The site on small ribosomal subunit protein bS20 from Actinomycetota posed a problem of mixed chemistry: its helices carried many long, positively charged arginines and lysines alongside a small nonpolar patch. A binder had to accommodate both on one face. All structures and outcomes here were computed, so they describe predicted binding and not measurements.

Target sequence: MWVPPRTPPEASLYRYPGTSIENRTKEPSNVANIKSQIKRNKTNEKARERNKAVKSELKTEVRRTREAIAAGDKAAAEKALAKASKKLDKAVSKGVIHENQAANRKSSIAKQVAAL

Starting binder, a three-helix miniprotein of 73 residues: PSPEALRARVVRRNEAFMDFLFANRGKWSKEILDLIDDFDDAYKEFMEMPPEEGRHAAYELLAMMDEIIDRLR

Here is the predicted structure of the unmutated complex.
Amino acid sequence: MWVPPRTPPEASLYRYPGTSIENRTKEPSNVANIKSQIKRNKTNEKARERNKAVKSELKTEVRRTREAIAAGDKAAAEKALAKASKKLDKAVSKGVIHENQAANRKSSIAKQVAAL
Amino acid sequence: PSPEALRARVVRRNEAFMDFLFANRGKWSKEILDLIDDFDDAYKEFMEMPPEEGRHAAYELLAMMDEIIDRLR
């Protein structure tokens, strides 16, 4: 089974300060901190707050699709994917999500469902 | 690396990452699915950023992918 290579040398440099090994015994707060830092770097925080409900509904259907993939349940995965695709298309038409983002997510998840 | 090159690297890494996730879907615990959800959220928002503003986010996404891969190995 092919495993993606790690980030090249700069990942090695990043590893040295506050190595992941010591942090693994803490809360998974490293992931939460990363998400918080990315959010602070965004250009339009207020617009994202307005769109939270739409994004939350989309997140729910994407999660259901992945849960079905993990269970090997192709019928459930296809049903959840169809719901997610409809929500993605609506979010693009409302301007909540860029067309490129929607196309990328639909393509990746659809590939996984198809391979079931 | 230029902001455009860094963004392209994240996009390419994401493609391989998604194939890796699928190949290891038998190991998708609730905890792993939570991490994948967090990555998805961060990736979506990164893709909305101008490349000039996304340098820090790009490195954070690369680190998130590495962490999830480590847990699934």
């Amino acid at each position: 089974m092919w495993v993606p290579p790690r980030t090249p040398p700069e990942a090695s440099l990043y590893r040295y300060p506050g190595t992941s090994i010591e942090n693994r015994t803490k809360e998974p707060s490293n992931v939460a901190n990363i998400k918080s830092q990315i959010k602070r770097n965004k250009t339009n925080e207020k617009a994202r707050e307005r769109n939270k409900a739409v994004k939350s509904e989309l997140k729910t259907e994407v999660r259901r699709t992945r849960e079905a993939i993990a269970a090997g349940d192709k019928a459930a995965a296809e049903k959840a994917l169809a719901k997610a695709s409809k929500k993605l298309d609506k979010a693009v038409s409302k301007g909540v999500i860029h067309e490129n983002q929607a196309a990328n997510r639909k393509s990746s998840i659809a590939k996984q469902v198809a391979a079931l | 690396p230029s902001p455009e090159a860094l963004r392209a690297r994240v996009v390419r890494r994401n493609e391989a990452f998604m194939d890796f996730l699928f190949a290891n879907r038998g190991k998708w615990s609730k905890e792993i699915l939570d991490l994948i959800d967090d990555f998805d959220d961060a990736y979506k928002e990164f893709m909305e950023m101008p490349p000039e503003e996304g340098r820090h986010a790009a490195y954070e996404l690369l680190a998130m992918m590495d962490e999830i891969i480590d847990r699934l190995r």

Each mutant was made from the best design so far, the baseline, and compared with it. Mutations always refer to the binder, and the target's residues are marked as such.

The first mutant combined E45Q and L61M. E45, in helix 2, had formed a salt bridge with target K42, while L61 in helix 3 had no stable contact. The modelled interaction was essentially unchanged, and the baseline stayed. Q45 lay against target I38 and K39 and hydrogen-bonded to the latter's backbone, and M61 grazed target I34 and I38. These contacts may have offset the lost bridge.

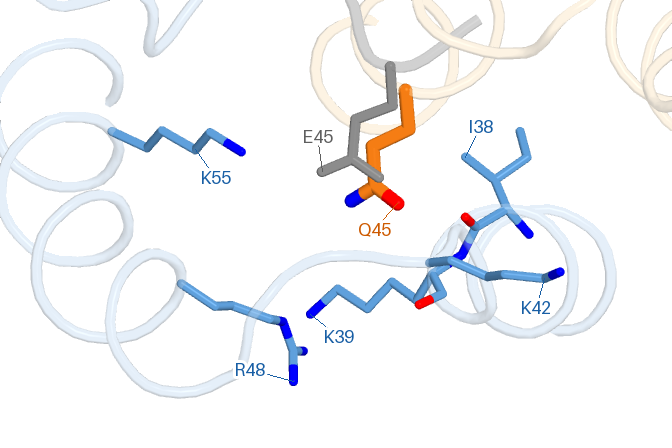
E45Q, with the old side chain in gray, the new one in orange and target residues including I38, K39 and K42 in blue. Throughout, dashed lines are the polar contacts of just the one model drawn; the description keeps to bonds found in a majority of the models.

D40W and Y59M replaced a helix 2 aspartate paired with target R66 and a helix 3 tyrosine with no lasting contact. This mutant ranked lower and was dropped. The binder shifted, W40 rested on target V62, and M59 found no partner. A nonpolar contact probably compensated poorly for the lost charge pair.

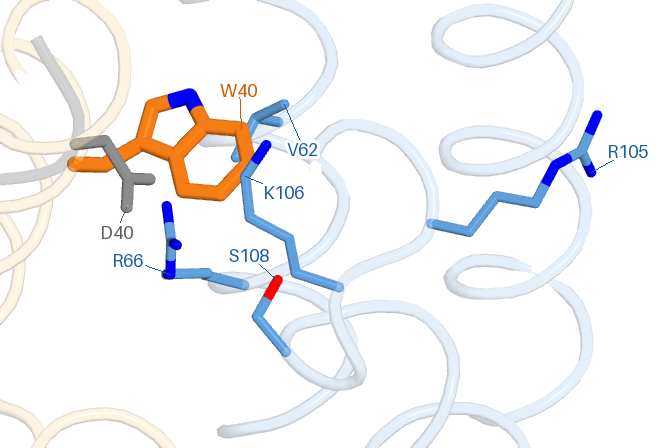
D40W with target V62, R66 and R105.

E48N and E53N removed acids that had only brushed the target, E48 in helix 2 at target K55, H98 and Q101, and E53 in helix 3 at target T43. The modelled interaction got stronger, making this the baseline. In an altered pose, N48 hydrogen-bonded to target Q101, binder D37 gained a salt bridge to target R66, and N53 lay free. The shorter amide may have suited its polar neighbour, although neither mutation was tested alone.

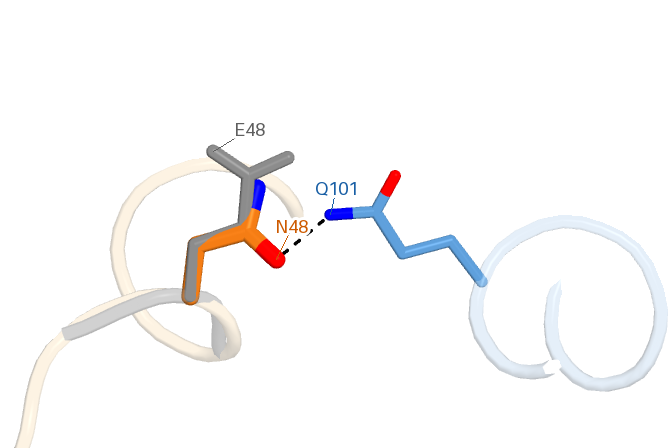
E48N beside target Q101, with the old binder overlaid on the new pose.

N53D and E60T both lay in helix 3, where N53 had no regular partner and E60 skimmed target I34. The pair ranked lower and was discarded. T60 settled against target I34 and D53 stayed out of contact, but the binder moved and its D37 lost the bridge to target R66, a possible cause of the decline.

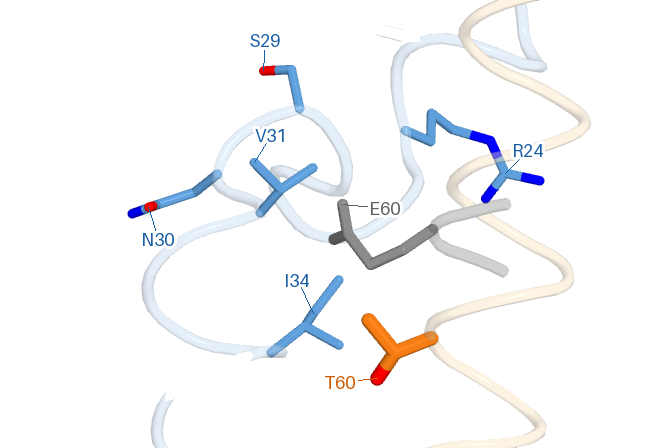
E60T with target V31 and I34.

F22N was paired with D40Y. F22 in helix 1 had covered target I69, Q112, A115 and L116, and D40 had bridged to target R66. The modelled interaction became much weaker, and the baseline was kept. No reliable pose emerged, so new contacts could not be assigned. Losing nonpolar cover and a charge pair together plausibly removed too much support.

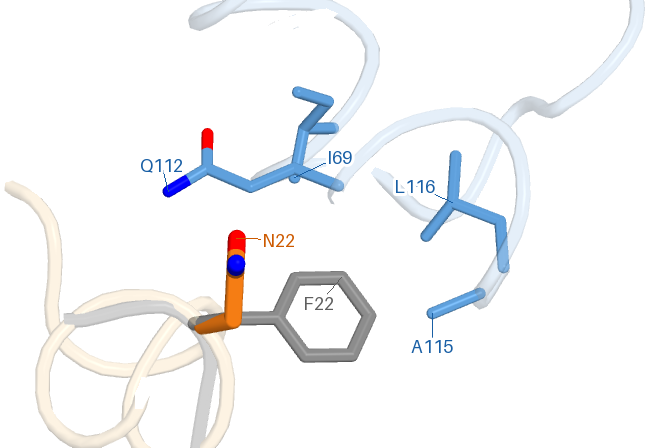
F22N overlaid on the earlier design's pose, with target I69, Q112, A115 and L116.

R25H and K44D altered two basic residues. R25 in helix 1 had leaned on target I69 and L116, and K44 in helix 2 had sat near the like charge of target R105. The mutant ranked higher and became the baseline. H25 kept the same partners, while D44 formed a salt bridge with target R105 and a hydrogen bond with target Q101. Binder D40 also reached target R105 as the pose adjusted. Turning repulsion into attraction was the likeliest explanation, though H25 may have contributed.

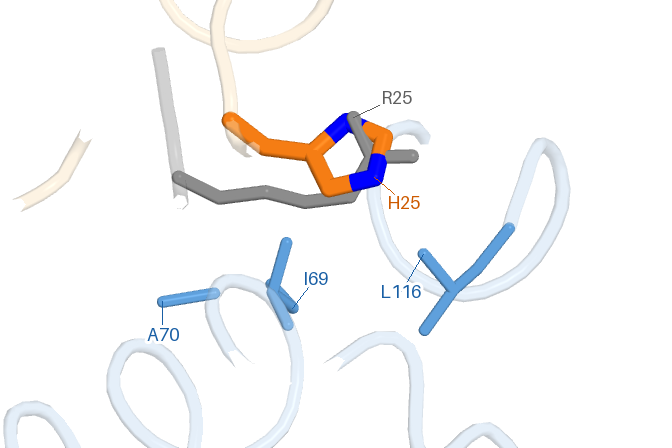
R25H with target I69, A70 and L116.

W28F and H56G came next. W28, in the loop after helix 1, had lain across target R66, I69 and A70, whereas H56 in helix 3 had scarcely met target P17. The modelled interaction weakened sharply, and both were rejected. F28 only grazed target A70, G56 brushed target Q37, and the displaced binder's F22 left target I69 and L116, despite new salt bridges elsewhere. The smaller ring probably could not hold this end in place.

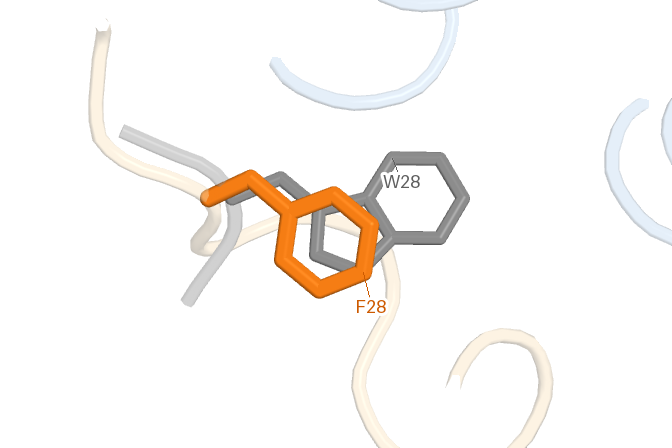
W28F, with the old binder overlaid on the new pose and no target residue near enough to draw.

H25N and I36A shortened side chains that had rested on target I69 and L116 and, from helix 2, on target R66, respectively. This mutant ranked far lower and was set aside. N25 retained only target I69, and A36 hardly reached target R66. Thinner packing around the patch and the arginine's hydrocarbon stem was a reasonable explanation.

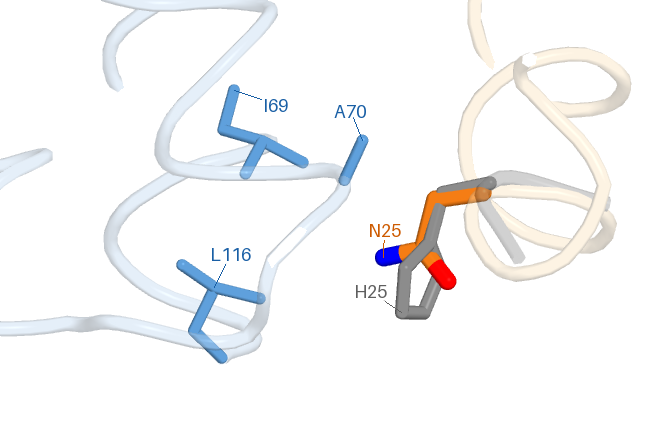
H25N with target I69, A70 and L116.

D40W was then combined with L62V. By now D40 bridged both target R66 and R105, while L62 in helix 3 lightly touched target T7. The modelled interaction was much weaker, leaving the baseline in place. In a shifted pose W40 lay against target R105 without either salt bridge, and V62 lost contact. Every aromatic replacement of D40 had accompanied a decline, suggesting that these arginines favored an acid.

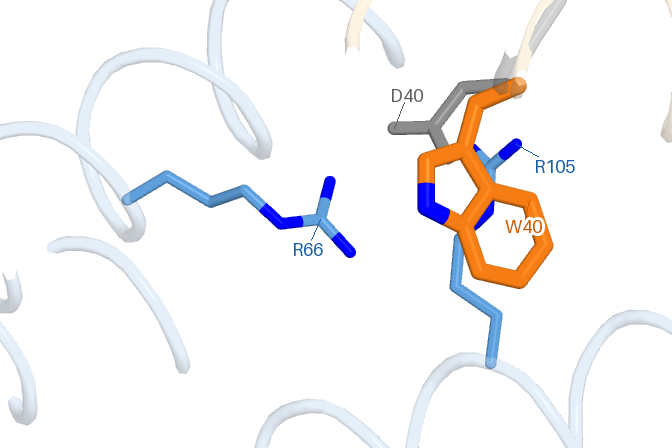
D40W with target R66 and R105, the old binder overlaid on the new pose.

F22L and L62F exchanged the ring on the target's nonpolar patch for leucine and enlarged the residue that skimmed target T7. The ranking held about level, so the mutant was not adopted. L22 kept target Q112 and A115 but lost I69 and L116, while F62 packed against target T7. A smaller nonpolar residue seemed tolerable at 22, unless F62 masked a loss.

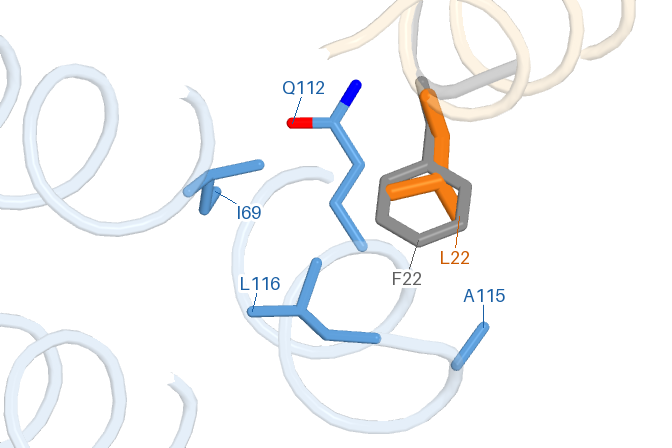
F22L with target I69, Q112, A115 and L116.

D66Y and I69L lay in helix 3, where binder D66 had hydrogen-bonded to target T7 and binder I69 had brushed target V3 and P4. The modelled interaction changed little, and the baseline stood. The binder shifted, both new residues met target P4, and binder R13 reached target W2. Packing apparently replaced hydrogen bonding near the target's N-terminus at little net cost.

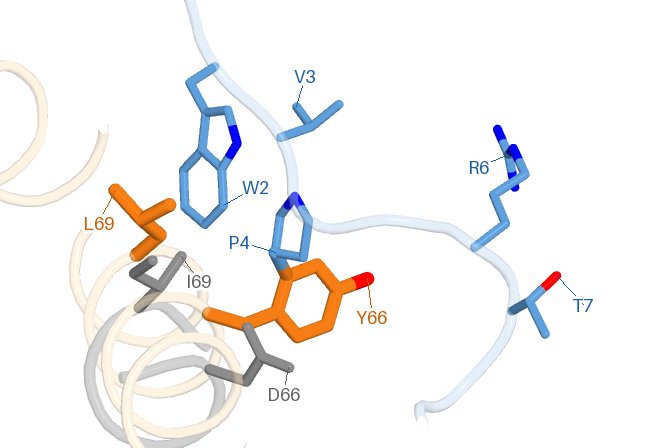
D66Y and I69L with target W2, V3, P4 and T7.

M18P and S29D changed a helix 1 residue that shared a backbone hydrogen bond with target Q112 and a loop residue with no consistent contact. The modelled interaction got stronger, and both were carried forward. P18 kept that bond and packed against target S108, while binder N14 gained a hydrogen bond to target N104 in the adjusted pose. Proline usually strains a helix, but its compact ring may have allowed closer seating. D29 made no stable contact, though its charge could have helped near so basic a target.

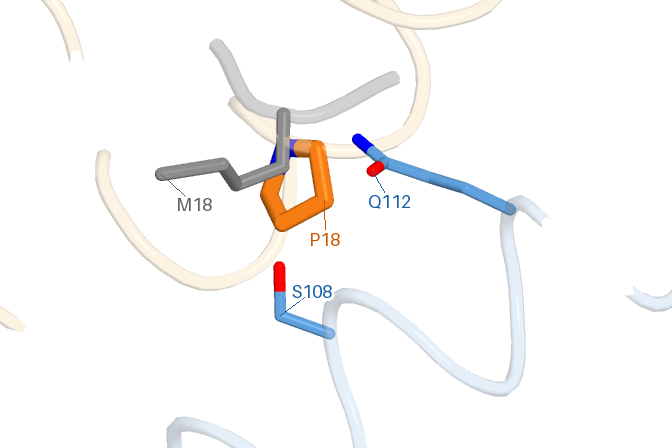
M18P with target S108 and Q112.

D19E lengthened the helix 1 acid paired with target K111, and I36L reshaped the side chain resting on target R66. The mutant ranked lower and was not retained. L36 still met target R66, but E19 lost the salt bridge, and binder D44 lost its hydrogen bond to target Q101 as binder N48 gained one. Charge alone seemed insufficient at 19, where length probably mattered too.

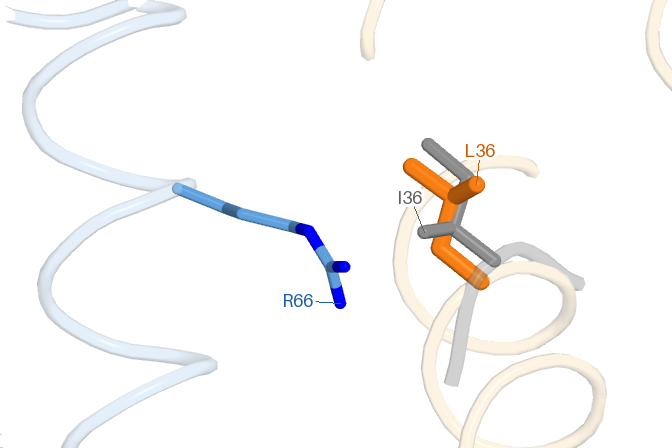
I36L with target R66.

D19E was also tried with F22H, altering both the partner of target K111 and the ring over the nonpolar patch. Here the modelled interaction got far weaker, and the baseline remained. The pose moved and E19 again lacked a partner. H22 hydrogen-bonded to the backbone of target Q112 and kept target A115, but left I69 and L116. Leucine had given up those same contacts without a net decline, so histidine's polarity may have added to the cost of D19E.

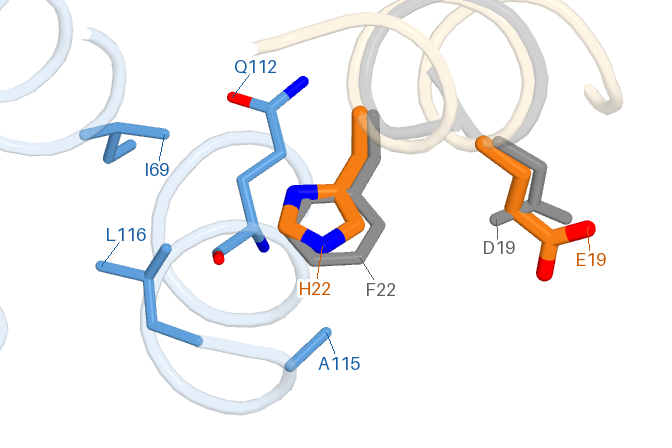
F22H and D19E with target I69, Q112, A115 and L116, the old binder overlaid on the new pose.

D19Q and H25F replaced the acid bridging to target K111 and the histidine lying on target I69 and L116. The pair ranked far lower and was discarded. F25 kept both partners in a shifted pose, while Q19 made no lasting contact. The missing bridge fitted the other results at 19, but the contacts did not explain the size of the fall, and F25 may have shared in it.

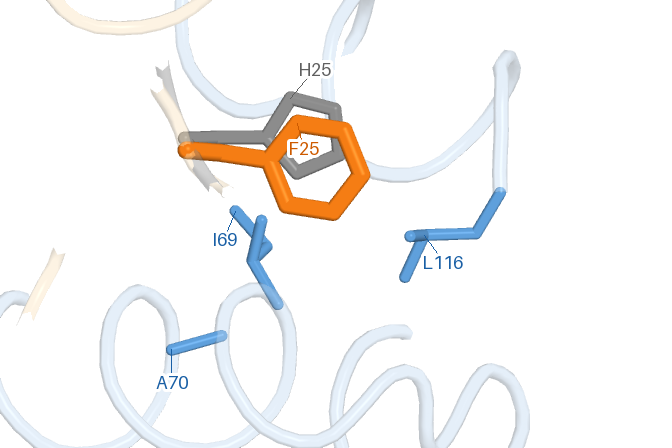
H25F with target I69, A70 and L116, the old binder overlaid on the new pose.

N14T was combined with W28F. N14 in helix 1 had hydrogen-bonded to target N104, and W28 had spanned target R66, I69, A70 and Q112. The modelled interaction weakened greatly, so neither was kept. The mutant could not be placed with confidence. A second steep fall involving W28F pointed to the larger indole ring as important, although the effect of N14T was not separated.

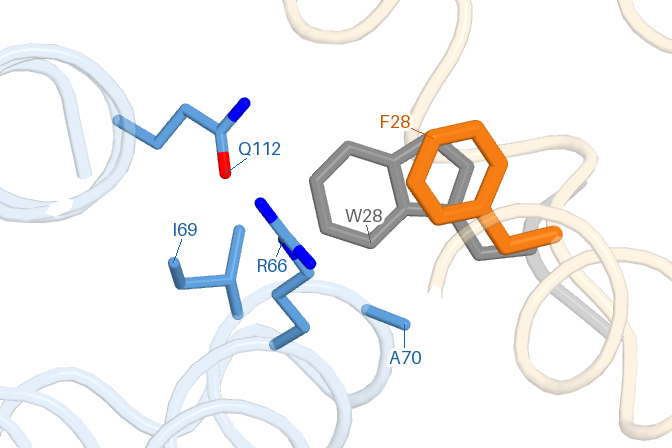
W28F with target R66, I69, A70 and Q112.

K30R and N48Q both lay in helix 2, where K30 had grazed target R63 and N48 now hydrogen-bonded to target H98. The mutant ranked about the same, and the baseline was retained. R30 still only brushed target R63, and Q48 skimmed target H98 and Q101 without the hydrogen bond, which suggested that this bond contributed little.

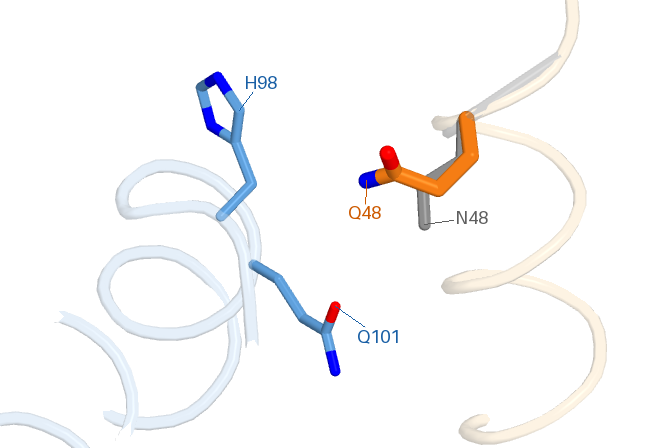
N48Q with target H98 and Q101, the old binder overlaid on the new pose.

The best design carried M18P, R25H, S29D, K44D, E48N and E53N. It ranked far higher than the starting binder, and its interface was predicted with confidence.

Final sequence: PSPEALRARVVRRNEAFPDFLFANHGKWDKEILDLIDDFDDAYDEFMNMPPENGRHAAYELLAMMDEIIDRLR

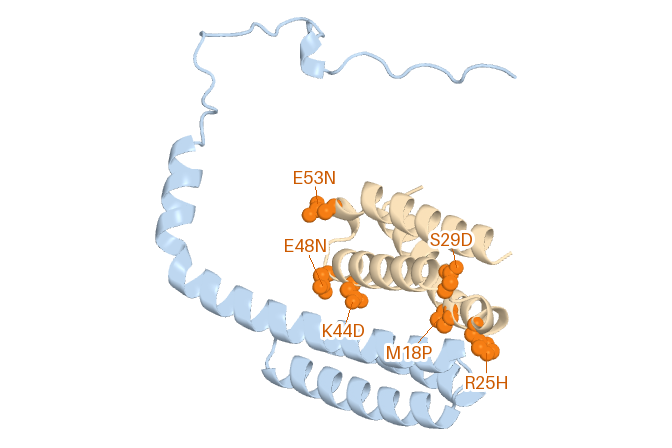
The final complex, with the target in pale blue, the binder in pale orange and side chains that differ from the start as orange spheres.

Overall, the predictions favored a nonpolar cluster beside a row of short acids. The cluster placed binder F22, H25 and W28 over target I69, A70, A115 and L116, with binder L33 and I36 against target R66. Tryptophan was preferred at 28 and a nonpolar residue at 22, while histidine at 25 and isoleucine at 36 appeared in the best combination. The acids paired binder D19 with target K111, and binder D34, D37, D40, D41 and D44 with target K59, R63, R66 and R105. Compact P18 and small amides at 14 and 48 completed the edges, while the tested changes at binder 30, 45, 61, 66 and 69 had little net effect.

Because all mutations came in pairs, individual preferences remained inferences. With that caveat, the predictions argued against a positive charge facing target R105, aromatics at binder 40, a longer or neutral residue at 19, polar residues at 22, and smaller side chains at 25, 28 or 36.